The target is a nitroreductase family protein.

Target sequence: MNVKEAIKQRRAFRSLDSKPLSKEEINQLETAVQLAPSCFNNQPWRYVFVTDEEKRKEMKNVLSKGNEWAYHASTYVAVCARKDDDCVIYDREYYLFDTGLATGFLLLQATELGFVAHPIAGYSPKKTRKVLGIPEDMQVIALVIIGKHKEPIRSDISEKQKKAESKRPERKSIEDIVNYDMYE

Starting binder sequence: GREERMVNRYIKSIMRYLENALDWDPEYKEDYKELLEDWLEDYMEFYGLDMSLLDYYKEKLKKAMQ

Predicted complex (target, then binder):
Amino acid sequence: MNVKEAIKQRRAFRSLDSKPLSKEEINQLETAVQLAPSCFNNQPWRYVFVTDEEKRKEMKNVLSKGNEWAYHASTYVAVCARKDDDCVIYDREYYLFDTGLATGFLLLQATELGFVAHPIAGYSPKKTRKVLGIPEDMQVIALVIIGKHKEPIRSDISEKQKKAESKRPERKSIEDIVNYDMYE
Amino acid sequence: GREERMVNRYIKSIMRYLENALDWDPEYKEDYKELLEDWLEDYMEFYGLDMSLLDYYKEKLKKAMQ
Repeated sequence: MNVKEAIKQRRAFRSLDSKPLSKEEINQLETAVQLAPSCFNNQPWRYVFVTDEEKRKEMKNVLSKGNEWAYHASTYVAVCARKDDDCVIYDREYYLFDTGLATGFLLLQATELGFVAHPIAGYSPKKTRKVLGIPEDMQVIALVIIGKHKEPIRSDISEKQKKAESKRPERKSIEDIVNYDMYE
Repeated sequence: GREERMVNRYIKSIMRYLENALDWDPEYKEDYKELLEDWLEDYMEFYGLDMSLLDYYKEKLKKAMQ
């Protein structure tokens, strides 16, 4: 699978099987994030891969109830960084931008390996830090839910979530998001 | 003061998130309310704000969510 194919295929599915990632598959995800660019090569991102069965059970407690579909994850990934570990140019705080780049590499690498990687916002950062031993001064920017896409769609997700599984969400037109020479 | 402006901006921001979330998943309204209260507490702790005012700001958030 080349880069173009991975970009086209990437989906944030919710119907998942908990097929474990192999050691080699985890190593490829680790390499993907390692190779992302950053301001002054600061590499501010820190990842916690949650693969242990007991830790995965504890992660259920950090997720919002609307994210119960994520209980079927084979792996959770906490996406972390500190603002001051990267470039801060007044209100341009690059730790979010650079960690987003590295996480984008993670999503595409997971897609190439045949896994769904689904970032979410619906969790408790405070509880996540406690469960995973993340320093109190480190932001938990996102959780990434990793698992195999399960078909037919699981019965234990909401009707609206089931409907969302069947169709890629609409994309804004290129005209709305791309400008040439001048912002319009 | 400054801290109150920070927390009021934060409350406004997470209320915008709630509005979008309810467009997607209206059946989880109570769960989103619990989540936003957790986020408010986390925000205040993270930035070292006056935690003696936590209940005051929780009430502001609860009223905004009604």

All structures and changes in binding described here are computational predictions, not measurements.

What does Asp23Glu do in the binder's loop?

Result: The design ranks better and becomes the reference. Either residue hydrogen-bonds through its backbone to the target's Lys160, while the binder's Leu35 loses contact with target Gly122. These contacts do not explain the gain.

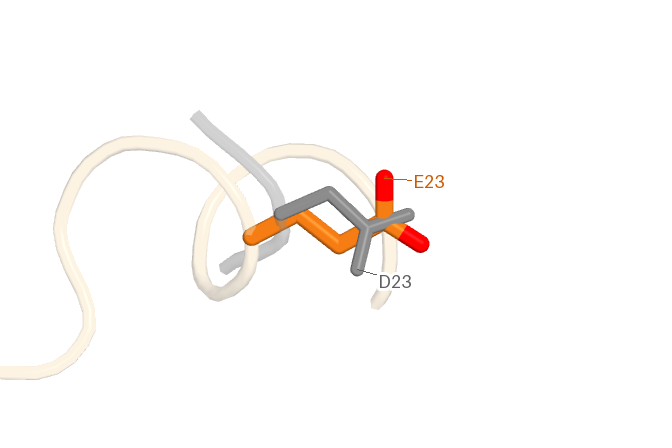
Asp23Glu, with no target residue near enough to draw; close-ups show old side chains in gray, new ones in orange and target residues in blue. Dashes in these pictures mark polar contacts in a single prediction; only those that persist from model to model count as bonds in the text.

How does Leu35Met fare in the binder's second helix?

Result: It ranks worse and is dropped. Leucine rests against the target's Ser64 and Tyr123, whereas methionine lies against Gly122, and binder Asp38 loses its hydrogen bond to target Ser124. A flexible, unbranched chain may fit this site less well.

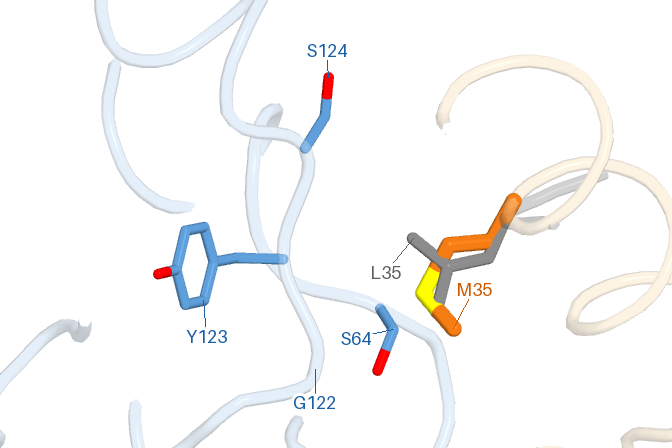
Leu35Met beside target Ser64, Gly122, Tyr123 and Ser124.

What about Asp42Ala with Phe46Leu, farther along that helix?

Result: The pair ranks far worse. In the reference, Asp42 forms a salt bridge with target Arg129, and Phe46 covers target Arg129, Asp137, Met138 and Gln139. The variant has no reliably predicted placement, perhaps because it loses both a charge and a broad ring.

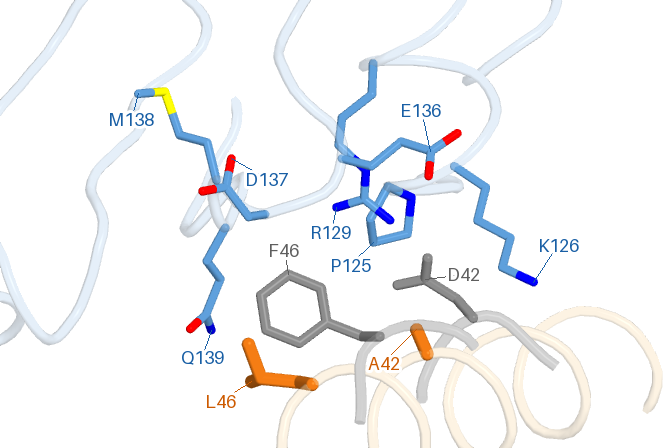
Asp42Ala and Phe46Leu near target Lys126, Arg129 and Asp137 to Gln139.

What happens with Glu23Tyr and Asp42Ile?

Result: This design also ranks far worse. Its position on the target is uncertain, so new contacts cannot be read. Isoleucine cannot replace Asp42's charge pairing with target Arg129, but the bulky tyrosine in the loop may share the blame.

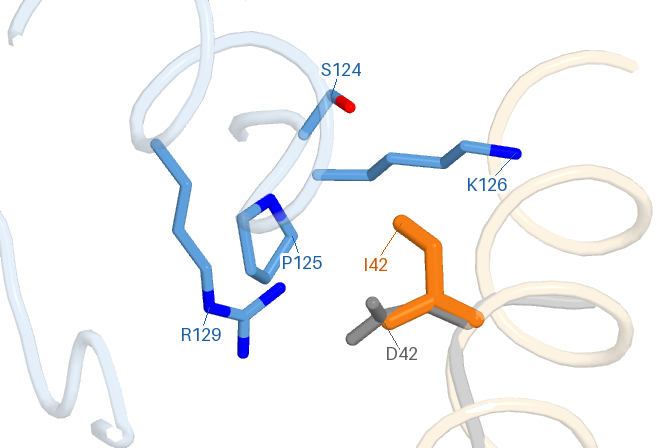
Asp42Ile, overlaid on the earlier design's pose, near target Ser124, Pro125, Lys126 and Arg129.

How do Tyr32Trp and Glu45Arg fare in the second helix?

Result: Together they rank better, giving a new reference. Tyr32 only grazes target Lys65, while the larger tryptophan settles against target Ser64. Arg45 gives up glutamate's salt bridge to target Lys126, but binder Glu34 gains one to target Lys127. The binder's Trp24 loses its backbone hydrogen bond to target Lys160 and picks up contact with Gln161. Better packing may help, though neither mutation is tested alone.

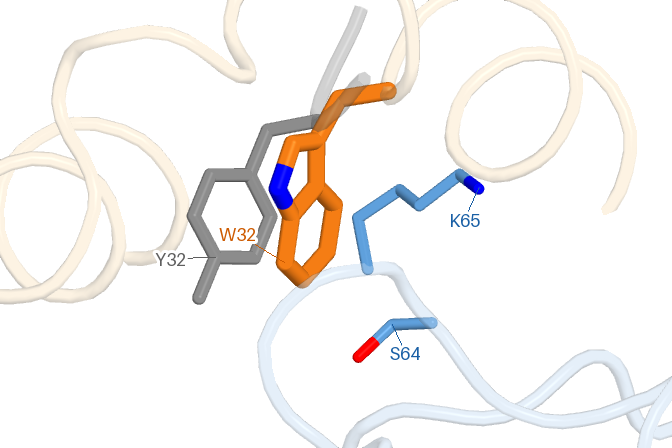
Tyr32Trp beside target Ser64 and Lys65.

Where do Glu34Ile and Phe46Val leave the design?

Result: They leave it ranking far worse. Ile34 cannot form the salt bridge to target Lys127, and Val46 reaches only target Gln139, a fraction of the patch phenylalanine covers. Either loss could matter.

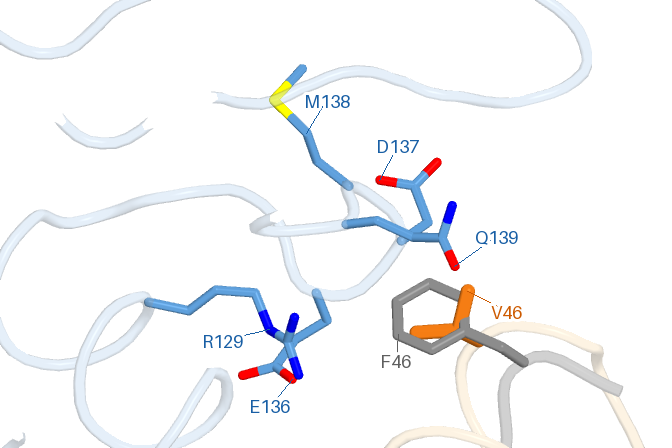
Phe46Val near target Arg129 and Glu136 to Gln139.

What follows from Tyr17Ser, Trp39Tyr and Phe46Val?

Result: The ranking is far worse, and no dependable binding arrangement emerges. In the reference, Tyr17 of the first helix leans on target Ala121, and Trp39 hydrogen-bonds to the backbone of target Tyr123. Each mutation shrinks an aromatic residue, plausibly removing too much packing surface overall.

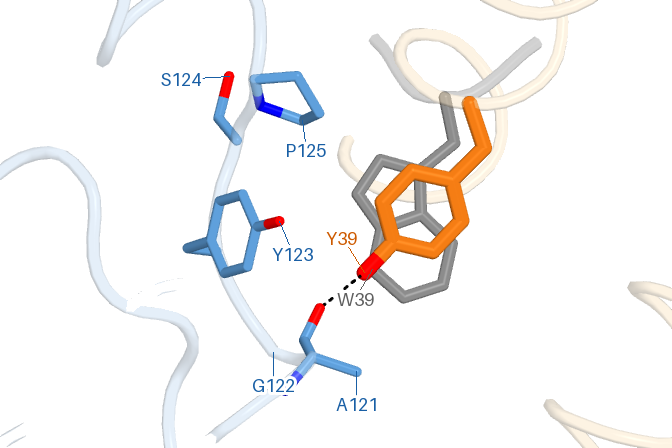
Trp39Tyr beside target Ala121 to Pro125.

What if Asp42Tyr accompanies Phe46Leu?

Result: This combination ranks far worse. Tyr42 lies against target Pro125, Arg129 and Gln139 and hydrogen-bonds to the backbone of Val140, but the salt bridge to Arg129 is gone. Leu46 retains only Gln139, and binder Glu34 and Glu41 lose their salt bridges too. The new contacts apparently cannot compensate.

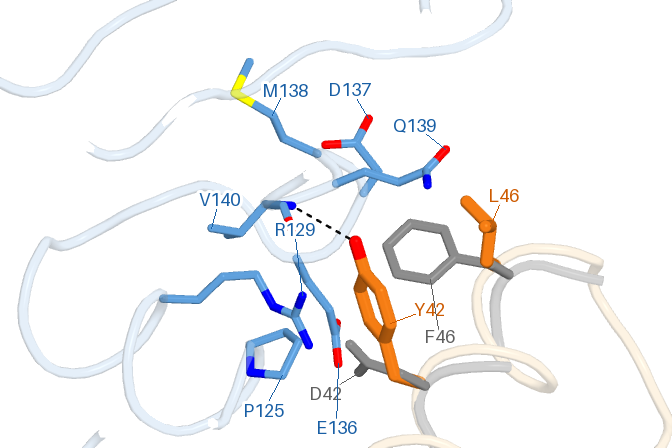
Asp42Tyr and Phe46Leu near target Pro125, Arg129, Gln139 and Val140.

How does the binder respond to Glu23Gln, Tyr28Ile and Glu41Gln?

Result: It ranks far worse. Gln23 preserves the backbone bond to target Lys160. In the second helix, Ile28 keeps tyrosine's contact with target Lys65 but not Gly66, and neutral Gln41 loses the salt bridge to target Lys126. Binder Arg45 also ends up near target Arg129, so lost attraction and added repulsion may both contribute.

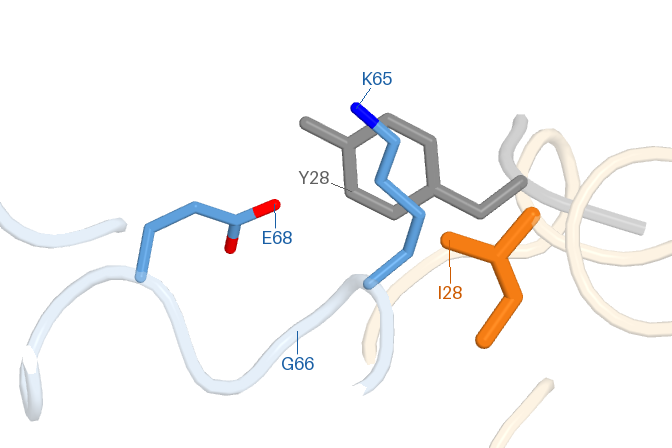
Tyr28Ile near target Lys65, Gly66 and Glu68.

What does Arg5Lys do in the first helix?

Result: The ranking is about the same, and the reference stays. The positive charge is conserved, and neither side chain makes lasting contact with the target.

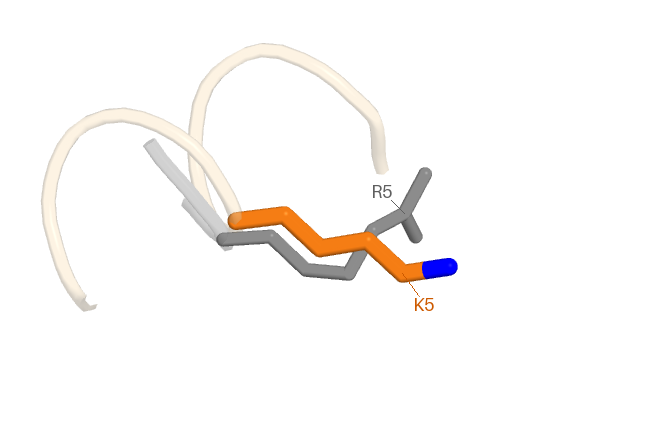
Arg5Lys, with no target residue close enough to draw.

And Lys63Glu in the third helix?

Result: It ranks about level with the reference and is not kept. Neither residue steadily touches the target, which probably explains why reversing the charge matters so little.

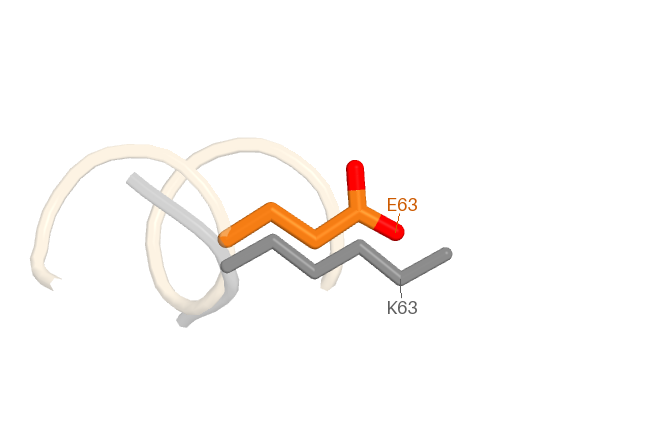
Lys63Glu, with no target residue within drawing range.

What comes of Asp25Ser with Glu34Lys?

Result: The design ranks worse. Loop residue 25 only brushes target Gly66 in either form. Lys34 loses the salt bridge to target Lys127 and now shares its charge, making that mutation the likelier cause.

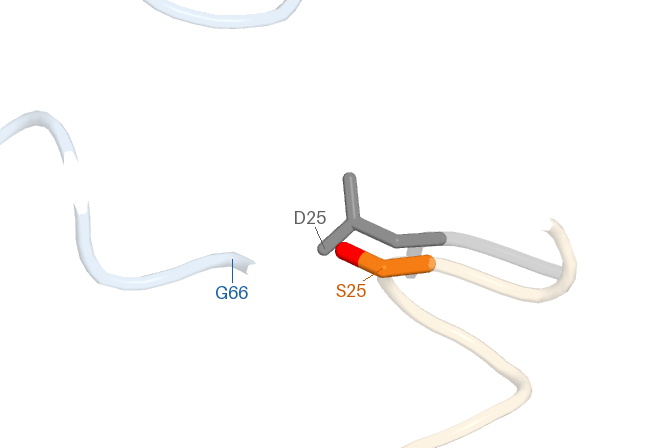
Asp25Ser beside target Gly66.

How do Trp24Asp and Glu34Tyr compare with the reference?

Result: They rank worse. The loop's tryptophan spreads across target Arg14, Lys160, Gln161 and Ala164, while aspartate reaches only Lys160, albeit with a salt bridge. Tyr34 forfeits the pairing with target Lys127, and binder Glu23 loses its backbone bond. The new charge pair seems insufficient to offset all this.

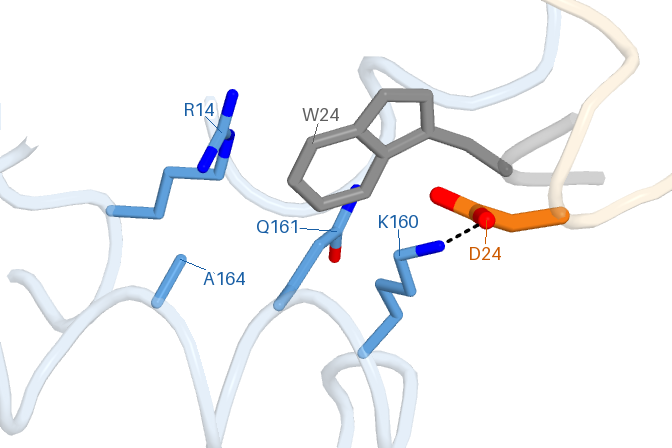
Trp24Asp near target Arg14, Lys160, Gln161 and Ala164.

What is the effect of Tyr17Phe, Glu23Met and Glu41Gln?

Result: A far worse ranking follows. Phe17 still meets target Ala121, and Met23 keeps the backbone bond to target Lys160. However, Gln41 loses the salt bridge to target Lys126, binder Glu34 loses its own, and binder Arg45 approaches target Arg129. Charge again looks important, though no mutation is isolated.

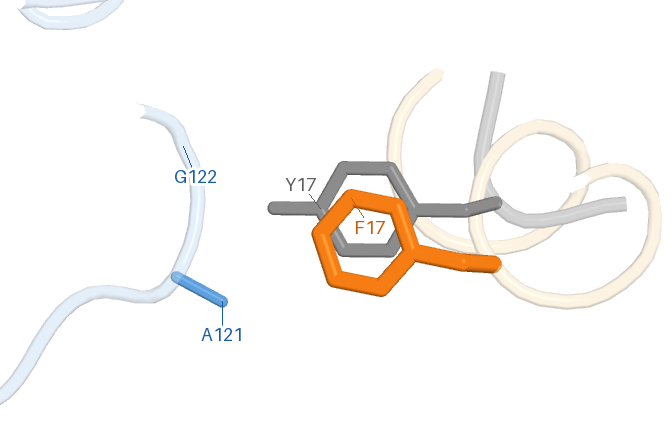
Tyr17Phe beside target Ala121 and Gly122.

What do Met6Arg, Ala21Ser and Leu35Ile bring?

Result: The design ranks better and takes over as the reference. Position 6 remains without steady target contact, Ser21 newly skims target Lys160, and Ile35 keeps leucine's contacts with target Ser64, Tyr123 and Ser124. The binder's loop rearranges: Leu22 meets target Arg14, and Glu23 trades its backbone bond to Lys160 for a salt bridge with Arg14, while Trp24 loses packing against both. This shift may underlie the gain, but no single mutation can be credited.

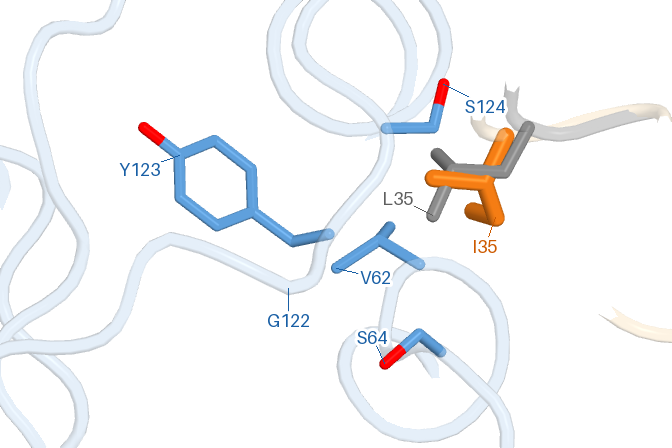
Leu35Ile near target Val62, Ser64 and Gly122 to Ser124.

This design is the best overall and ranks far better than the start, with a confidently predicted interface. It carries Met6Arg, Ala21Ser, Asp23Glu, Tyr32Trp, Leu35Ile and Glu45Arg.

Final binder sequence: GREERRVNRYIKSIMRYLENSLEWDPEYKEDWKEILEDWLEDYMRFYGLDMSLLDYYKEKLKKAMQ

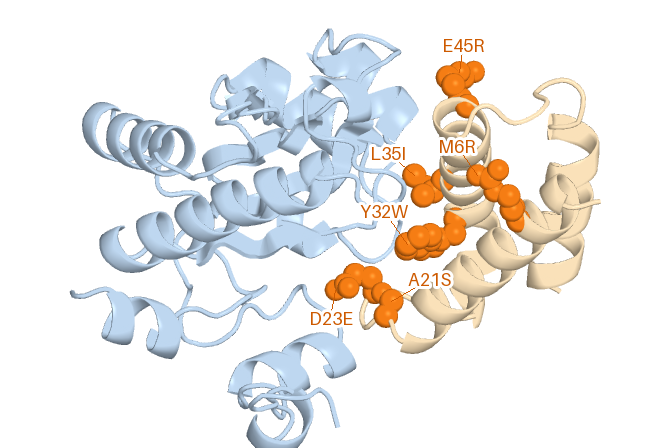
The final complex, with the target in pale blue, the binder in pale orange and side chains that differ from the start as orange spheres.

The predictions favor a binder that meets this target's positive residues with acids: Glu23 for Arg14, Glu34 for Lys127, Glu41 for Lys126 and Asp42 for Arg129. They also favor large aromatics, with Trp24 near target Lys160, Tyr28 and Trp32 at target Ser64 and Lys65, Trp39 along target Ala121 to Pro125, and Phe46 over target Asp137 to Gln139. Binder position 35 suits a branched hydrophobic residue, beside Asp38 and its hydrogen bond to target Ser124.

The predictions discourage methionine at 35, shrinking the aromatics, and removing the negative charge at 34, 41 or 42, although the evidence on aromatics and acids comes from combined mutations. Not every salt bridge appears essential, since Glu45's is lost in an improved design, and the swaps tried at binder positions 5 and 63 make little predicted difference.